Mutations in a nanobody designed against a DUF1858 domain-containing protein

The nanobody covered a mostly helical surface of a DUF1858 domain-containing protein from Carnobacteriaceae, where methionine and other nonpolar side chains lay among lysines and polar residues. All structures and binding effects described here were computed, and none is an experimental result.

Target sequence: MKEISLNDTVYDTVSKHPEVREVIVGLGFSPLRDDKMLQTAGRMMTLGKAAKQFGISYETIVTTMQNNGFQVKEKHL

Starting nanobody (VHH) sequence: EVQLVESGGGLVQAGESLRLSCAASGSIAWMLLVGWYRQPPGKQREGVAAIDINDDIKYAESVKGRFAISKANAKNTVYLQMNSLRPEDTAVYYCKVTRAGDDYWGQGTQVTVSS

Computed backbone of the complex, before any changes:
């Protein structure tokens, strides 16, 4: 099972695992449909911080990632 | 394309307060910057207050302690609370957002502070 870290930037996460982009867009990270947003804002925020700003719980992130073949490294946000 | 509409400007006496609002046409989440600028009569436009993507706030030295910037993401609105206004605060106040490296400006709202 592949692993992601909530402490990595959104940009780095998607760069390492391009398939995660559609997964996190589906979670509610709709700005990431725009490549310019990924290249700018995505370099400046961690996945964990983005989740907090969008009101997405740790449990929702973990469940969604596991259903898509990813293990979340951290045990909480 | 982000459209911005400022409101809340007007004529006030020195020492009074005003609250400016800037309504955005879309989400203001993940903006690299949201902020207020002003152009005093006969002068260049200058920064007043800004919130960056990490929610860190900066103020111009001349307004620290008197002005407060805030945003309400749920309302797509940026605010500027202006207290203890002085005649030198007289200017056209502009809202600015930076999305994906591009800047978007409102049309401005006039603030006039009489002595």
């Amino acid at each position: 099972m592949k692993e992601i870290s909530l402490n990595d930037t959104v940009y780095d996460t998607v760069s390492k695992h391009p398939e995660v982009r559609e997964v996190i867009v589906g979670l509610g990270f709709s700005p990431l449909r725009d490549d310019k947003m990924l290249q700018t804002a995505g370099r400046m925020m961690t996945l964990g911080k983005a989740a907090k700003q969008f009101g997405i719980s740790y449990e929702t992130i973990v469940t969604t990632m596991q259903n898509n073949g990813f293990q979340v490294k951290e045990k909480h946000l | 394309e982000v459209q911005l509409v400022e409101s809340g400007g007007g004529l006030v006496q020195a020492g009074e307060s005003l609250r400016l609002s800037c309504a955005a046409s879309g989400s203001i989440a993940w903006m690299l910057l949201v902020g207020w600028y002003r152009q005093p009569p006969g002068k260049q436009r200058e920064g007043v207050a800004a919130i960056d993507i990490n929610d860190d706030i900066k103020y111009a030295e001349s307004v620290k302690g008197r002005f407060a910037i805030s945003k309400a993401n749920a309302k797509n609105t940026v605010y500027l609370q202006m207290n203890s206004l002085r005649p030198e605060d007289t200017a056209v106040y502009y809202c600015k957002v930076t999305r994906a490296g591009d800047d978007y400006w409102g049309q401005g709202t006039q603030v006039t502070v009489s002595s």

Residues are numbered sequentially along each chain, without an antibody numbering scheme. At the start, the binder's CDR1 lay across the target's Pro31, Ala41 and Phe54, CDR2 met its Met44, Met45 and Lys49, and CDR3 reached its Asp34, Lys36 and Met37. Mutations always refer to the binder. Each variant was made from, and compared with, the best design so far, termed the incumbent.

Variant 1. N54Q and D55E in CDR2 were combined with A100R and G101A in CDR3. Binder Asn54 had hydrogen-bonded to target Lys49, Asp55 had grazed target Gln53, Ala100 had rested on target Lys36, and Gly101 had brushed target Thr40. The variant scored below the starting design. No reliable pose emerged. Arginine beside the target's Lys36 may have caused charge repulsion, although no mutation could be singled out.

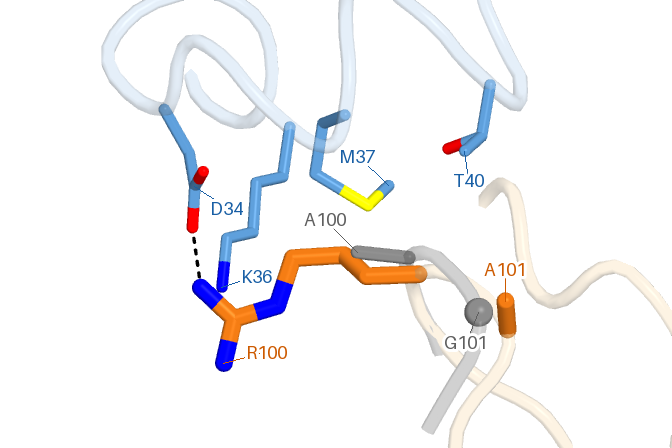
A100R and G101A near target Asp34, Lys36, Met37 and Thr40, with old side chains gray, new ones orange and target residues blue. Throughout, dashed lines are the polar contacts of just the one model drawn; the description keeps to bonds found in a majority of the models.

Variant 2. G101Y added an aromatic side chain in CDR3, where glycine had only brushed target Thr40. The modelled interaction became much stronger, and this variant became the incumbent. Tyr101 packed against target Lys36 and Thr40. Its broad ring probably covered the lysine's hydrocarbon stem and the threonine's methyl group, which glycine had left largely exposed.

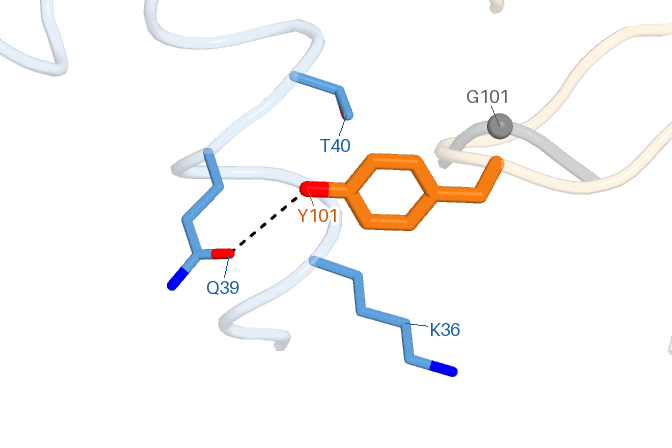
G101Y beside target Lys36, Gln39 and Thr40.

Variant 3. I53D altered a CDR2 isoleucine that had packed against target Ala41, Met44 and Met45, with a backbone hydrogen bond to target Gln53. It scored far below the incumbent. The complex could not be modelled with confidence. A carboxylate is costly to strip of water, and this nonpolar patch presumably offered nothing in return.

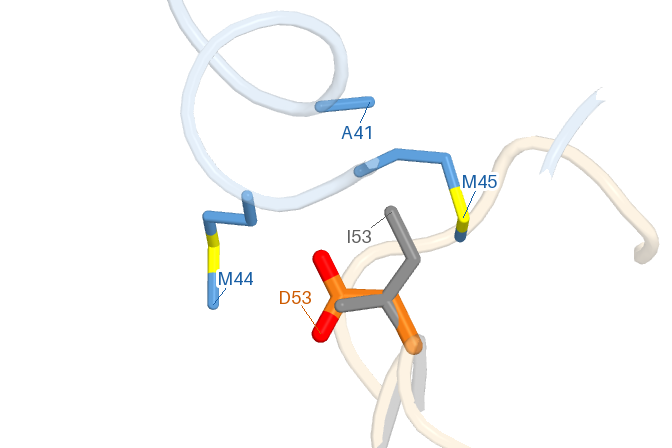
I53D, overlaid on the earlier pose, with target Ala41, Met44 and Met45.

Variant 4. D55E lengthened an acidic CDR2 side chain that had grazed target Gln53. The predicted interaction was essentially unchanged, and the incumbent was retained. Glu55 reached far enough to pack against the glutamine, but that contact apparently added little.

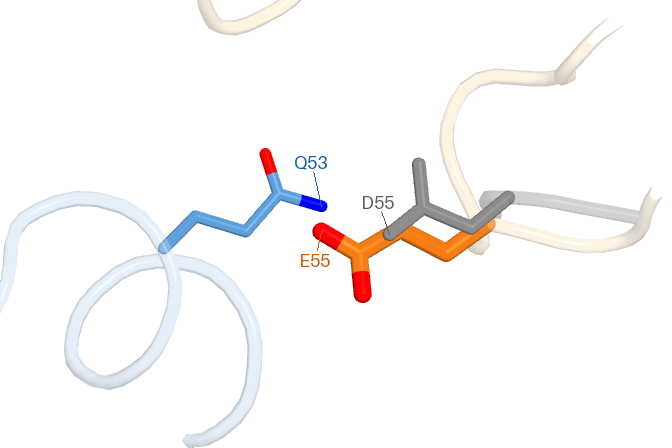
D55E beside target Gln53.

Variant 5. A29I in CDR1 was paired with D55E. Binder Ala29 had rested on target Phe54, and Asp55 had lightly touched target Gln53. The pair scored about level with the incumbent and was not kept. Ile29 met the same phenylalanine, Glu55 only skimmed the glutamine, and binder Ile53 lost its backbone hydrogen bond to that glutamine. The extra bulk seemed to find no new partner.

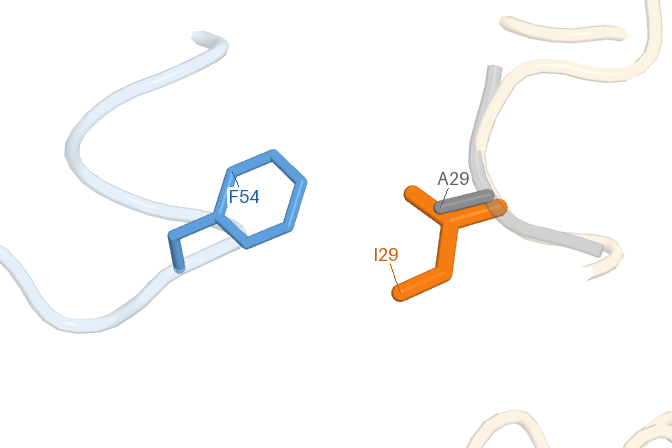
A29I beside target Phe54.

Variant 6. R99F and Y101D both changed CDR3. Arg99 had formed a salt bridge with target Asp34 and packed on target Met37, while Tyr101 had covered target Lys36 and Thr40. The modelled interaction weakened greatly. Phe99 kept the methionine contact without the salt bridge, and Asp101 paired with the lysine but left the threonine. Binder Trp30 also shifted from target Val10 and Ala50 toward target Phe29. The new ion pair apparently could not repay these losses.

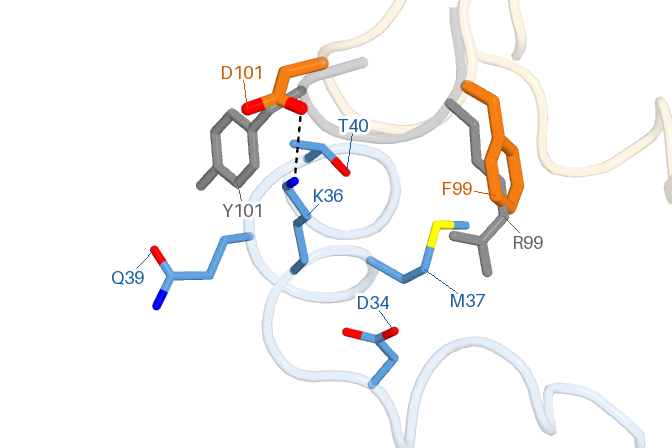
R99F and Y101D near target Asp34, Lys36, Met37 and Thr40.

Variant 7. D55T and A100Y replaced residues that had, respectively, grazed target Gln53 and packed on target Lys36. This combination scored below the incumbent. Thr55 packed on the glutamine, and Tyr100 hydrogen-bonded to target Asp34 while contacting Lys36 and Met37. Binder Trp30, however, gained target Phe29 at the expense of Val10, Ala41 and Ala50. The local gains may have come with poorer seating of CDR1, though neither mutation was tested alone.

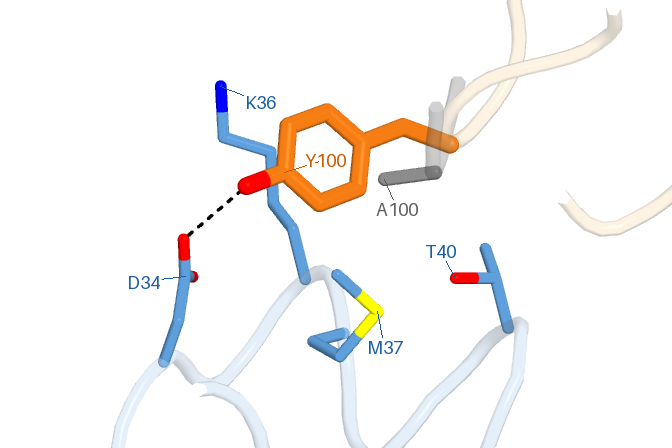
A100Y near target Asp34, Lys36, Met37 and Thr40.

Variant 8. L32I, I53V, N54F and Y101G spanned all three CDRs. Binder Leu32 had packed on target Thr40 and Ala41, Ile53 on target Ala41, Met44 and Met45, and Tyr101 on target Lys36 and Thr40; Asn54 had hydrogen-bonded to target Lys49. The result was a much weaker modelled interaction, with no dependable pose. Reverting the tyrosine probably forfeited the gain of variant 2, and the other contributions could not be separated.

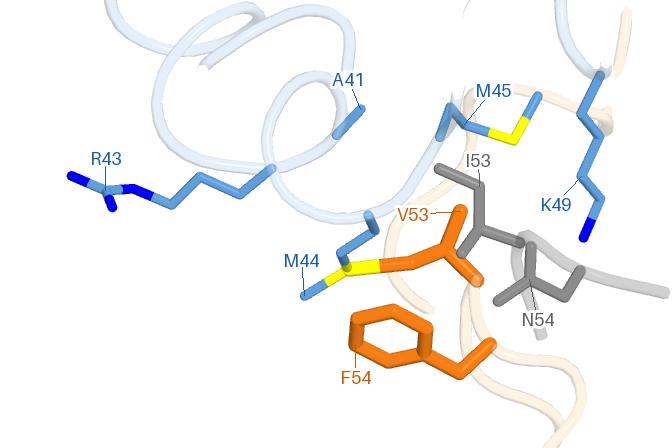
I53V and N54F near target Ala41, Met44, Met45 and Lys49.

Variant 9. Y101D alone replaced the ring lying on target Lys36 and Thr40. The variant scored below the incumbent. Asp101 formed a salt bridge with the lysine but gave up the packing, suggesting that covering this surface was worth more than matching its charge. The larger drop in variant 6 implied an added cost from R99F in that setting.

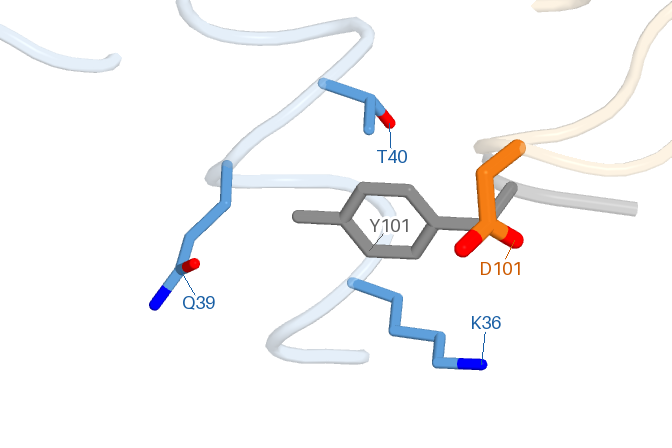
Y101D beside target Lys36, Gln39 and Thr40.

Variant 10. A29I and M31F in CDR1 accompanied N54S and D55E in CDR2. Binder Ala29 had packed on target Phe54, Met31 had made no lasting target contact, Asn54 had hydrogen-bonded to target Lys49, and Asp55 had grazed target Gln53. The modelled interaction grew stronger, and all four mutations passed into the new incumbent. Ile29 contacted target Gln53 as well as Phe54, Glu55 hydrogen-bonded to that glutamine, and Ser54 merely brushed target Met44. Phe31 had no steady partner. Binder Trp30 traded target Val10 and Phe54 for Phe29, and Ile53 lost its backbone hydrogen bond. Because A29I with D55E had been neutral, the gain probably required M31F, N54S or both, in a way the contacts did not explain.

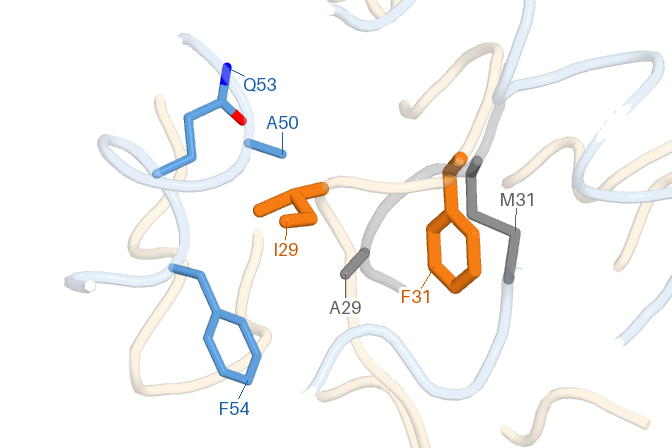
A29I and M31F with target Ala50, Gln53 and Phe54.

Variant 11. I29L exchanged the CDR1 isoleucine on target Gln53 and Phe54 for its isomer. It scored below the incumbent. Leu29 kept both partners and also reached target Phe29, so the contacts did not account for the decline. Isoleucine's branching close to the backbone may have suited the loop better.

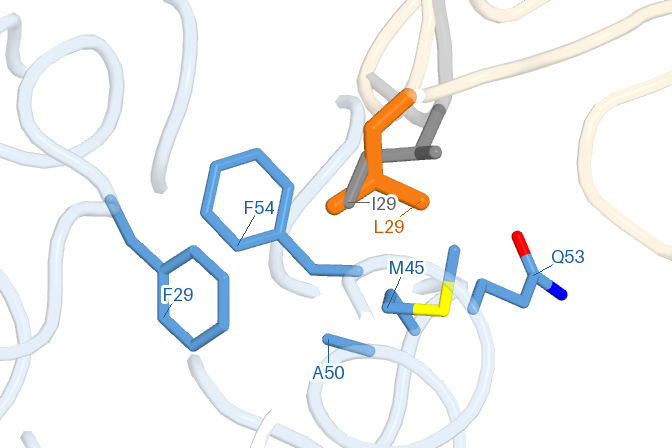
I29L near target Phe29, Ala50, Gln53 and Phe54.

Variant 12. W30Y was combined with I53T. Binder Trp30 had nestled among target Phe29, Pro31, Leu32, Met37, Ala41, Met45 and Ala50, and Ile53 had lain on target Ala41, Met44 and Met45. The modelled interaction became far weaker. No convincing pose was found. Both replacements were smaller and brought a hydroxyl to a nonpolar surface, so either could have been responsible.

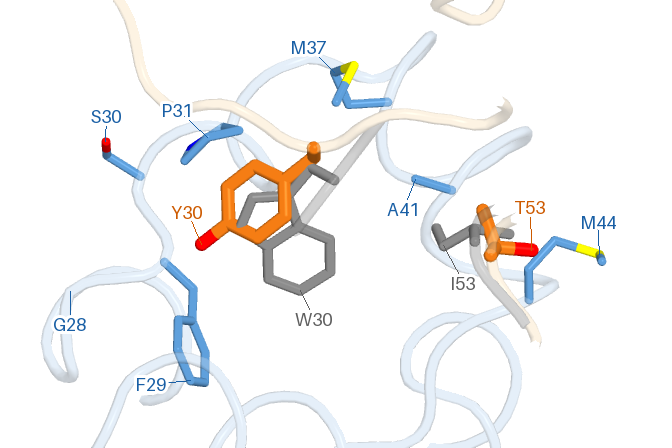
W30Y and I53T, overlaid on the earlier pose, with target Phe29, Pro31, Met37, Ala41 and Met44.

Variant 13. W30I and Y101L substituted aliphatic residues for the tryptophan in that nonpolar pocket and the tyrosine on target Lys36 and Thr40. The variant scored well below the incumbent, and its placement was uncertain. Hydrophobicity without the breadth of the rings may have been insufficient at one or both sites.

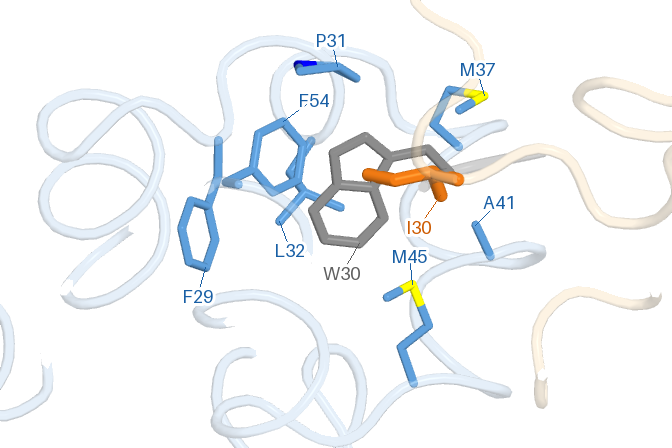
W30I among target Phe29, Pro31, Leu32, Ala41 and Met45.

Variant 14. L32G and Y101I changed binder residues that shared target Thr40, with Leu32 also touching target Ala41 and Tyr101 also touching target Lys36. The modelled interaction weakened sharply. No pose could be trusted. Much of the packing around the threonine was probably lost, and glycine may also have loosened CDR1.

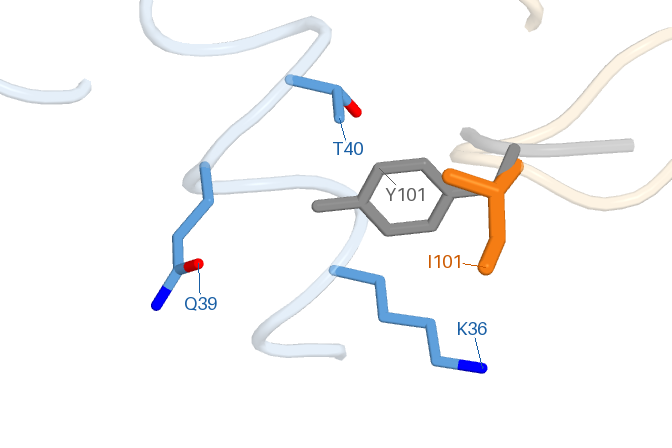
Y101I beside target Lys36, Gln39 and Thr40.

Variant 15. W30Y alone altered the CDR1 tryptophan seated among target Phe29, Pro31, Met45 and their neighbours. It scored far below the incumbent, again without a reliable pose. This mutation was therefore sufficient to produce a loss like that of variant 12. The pocket appeared to need the size and shape of the fused indole rings, which even another aromatic residue did not supply.

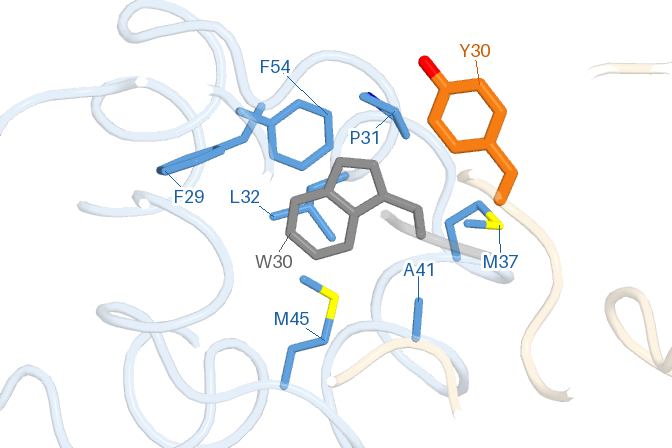
W30Y among target Phe29, Pro31, Leu32, Ala41 and Met45.

Variant 16. S54M in CDR2 was paired with R99I in CDR3. Ser54 had skimmed target Met44, while Arg99 had packed on target Met37 and no longer showed its salt bridge. This variant scored above the incumbent and replaced it. Met54 packed against target Met44, and Ile99 kept the contact with target Met37, which binder Trp30 relinquished. Framework Asn73 gained a hydrogen bond to the backbone of target Gln53. Nonpolar partners plausibly suited both target methionines, but the credit could not be divided.

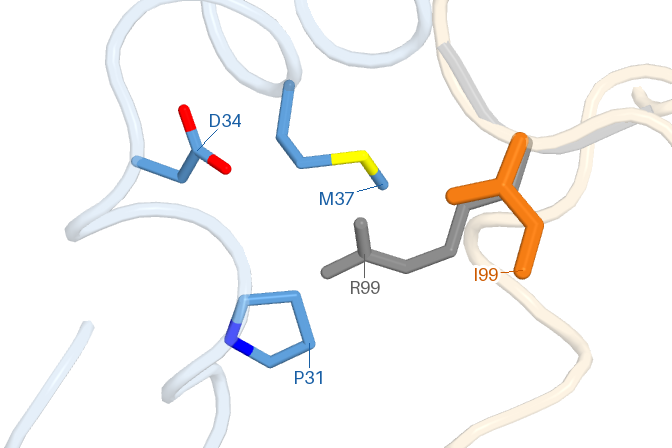
R99I near target Pro31, Asp34 and Met37.

Variant 17. S27L enlarged a CDR1 serine that had lightly touched target Pro31 and Phe54. The modelled interaction became much weaker, and the binder could not be placed confidently. Despite the nonpolar neighbours, leucine may have crowded the interface or disturbed the loop carrying Trp30.

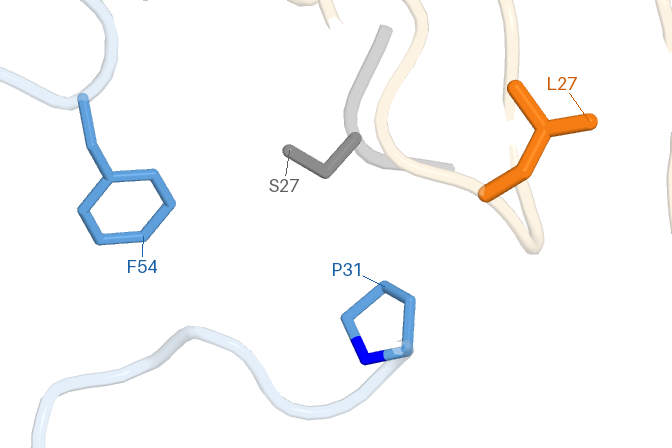
S27L, overlaid on the earlier pose, with target Pro31 and Phe54.

Variant 18. S27Y, W30V, M54K and Y101H were introduced together. Binder Ser27 had grazed target Pro31 and Phe54, Trp30 had occupied the nonpolar pocket, Met54 had packed on target Met44, and Tyr101 had covered target Lys36 and Thr40. The variant fell far below the incumbent and yielded no credible pose. Losing the tryptophan and enlarging position 27 echoed variants 15 and 17, although the individual effects were unresolved.

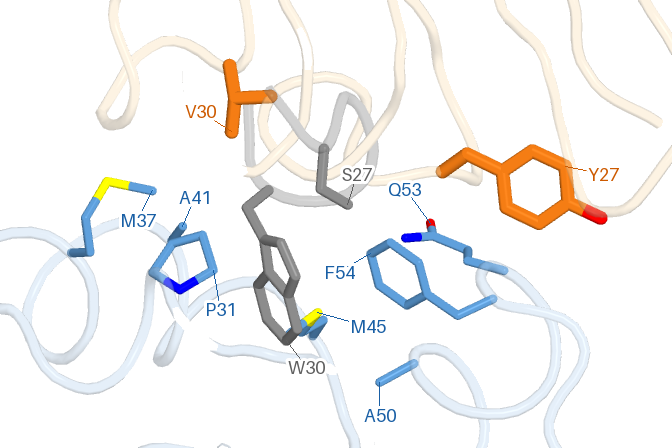
S27Y and W30V near target Pro31, Ala41, Met45 and Phe54.

Variant 16 was the best design overall. It carried A29I, M31F, N54M, D55E, R99I and G101Y, scored far above the starting nanobody, and had a confidently predicted interface.

Final sequence: EVQLVESGGGLVQAGESLRLSCAASGSIIWFLLVGWYRQPPGKQREGVAAIDIMEDIKYAESVKGRFAISKANAKNTVYLQMNSLRPEDTAVYYCKVTIAYDDYWGQGTQVTVSS

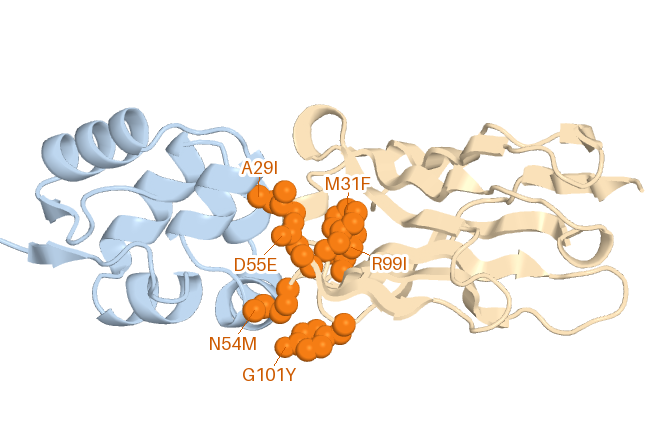
The final complex, with the target pale blue, the binder pale orange and side chains that differ from the start as orange spheres.

Overall, the predictions favored close nonpolar packing on this target. They called for tryptophan at binder position 30, in the pocket formed by target Phe29, Pro31, Leu32, Ala41, Met45 and Ala50; a hydrophobic residue such as isoleucine at 53, over target Ala41, Met44 and Met45; and tyrosine at 101, across target Lys36 and Thr40. Binder Leu32 also packed on target Thr40 and Ala41, but was never changed alone.

Around this core, the models preferred isoleucine to leucine at binder position 29 and a small serine to leucine at 27. Binder Met54 and Ile99, facing the target's Met44 and Met37, were supported only as a pair. Target Gln53 offered hydrogen bonds to binder Glu55, Lys71 and Asn73, although D55E alone made no clear difference. The changes to avoid, by these predictions, were shrinking Trp30, placing an acid at 53, adding bulk at 27, and trading the ring at 101 for a salt bridge.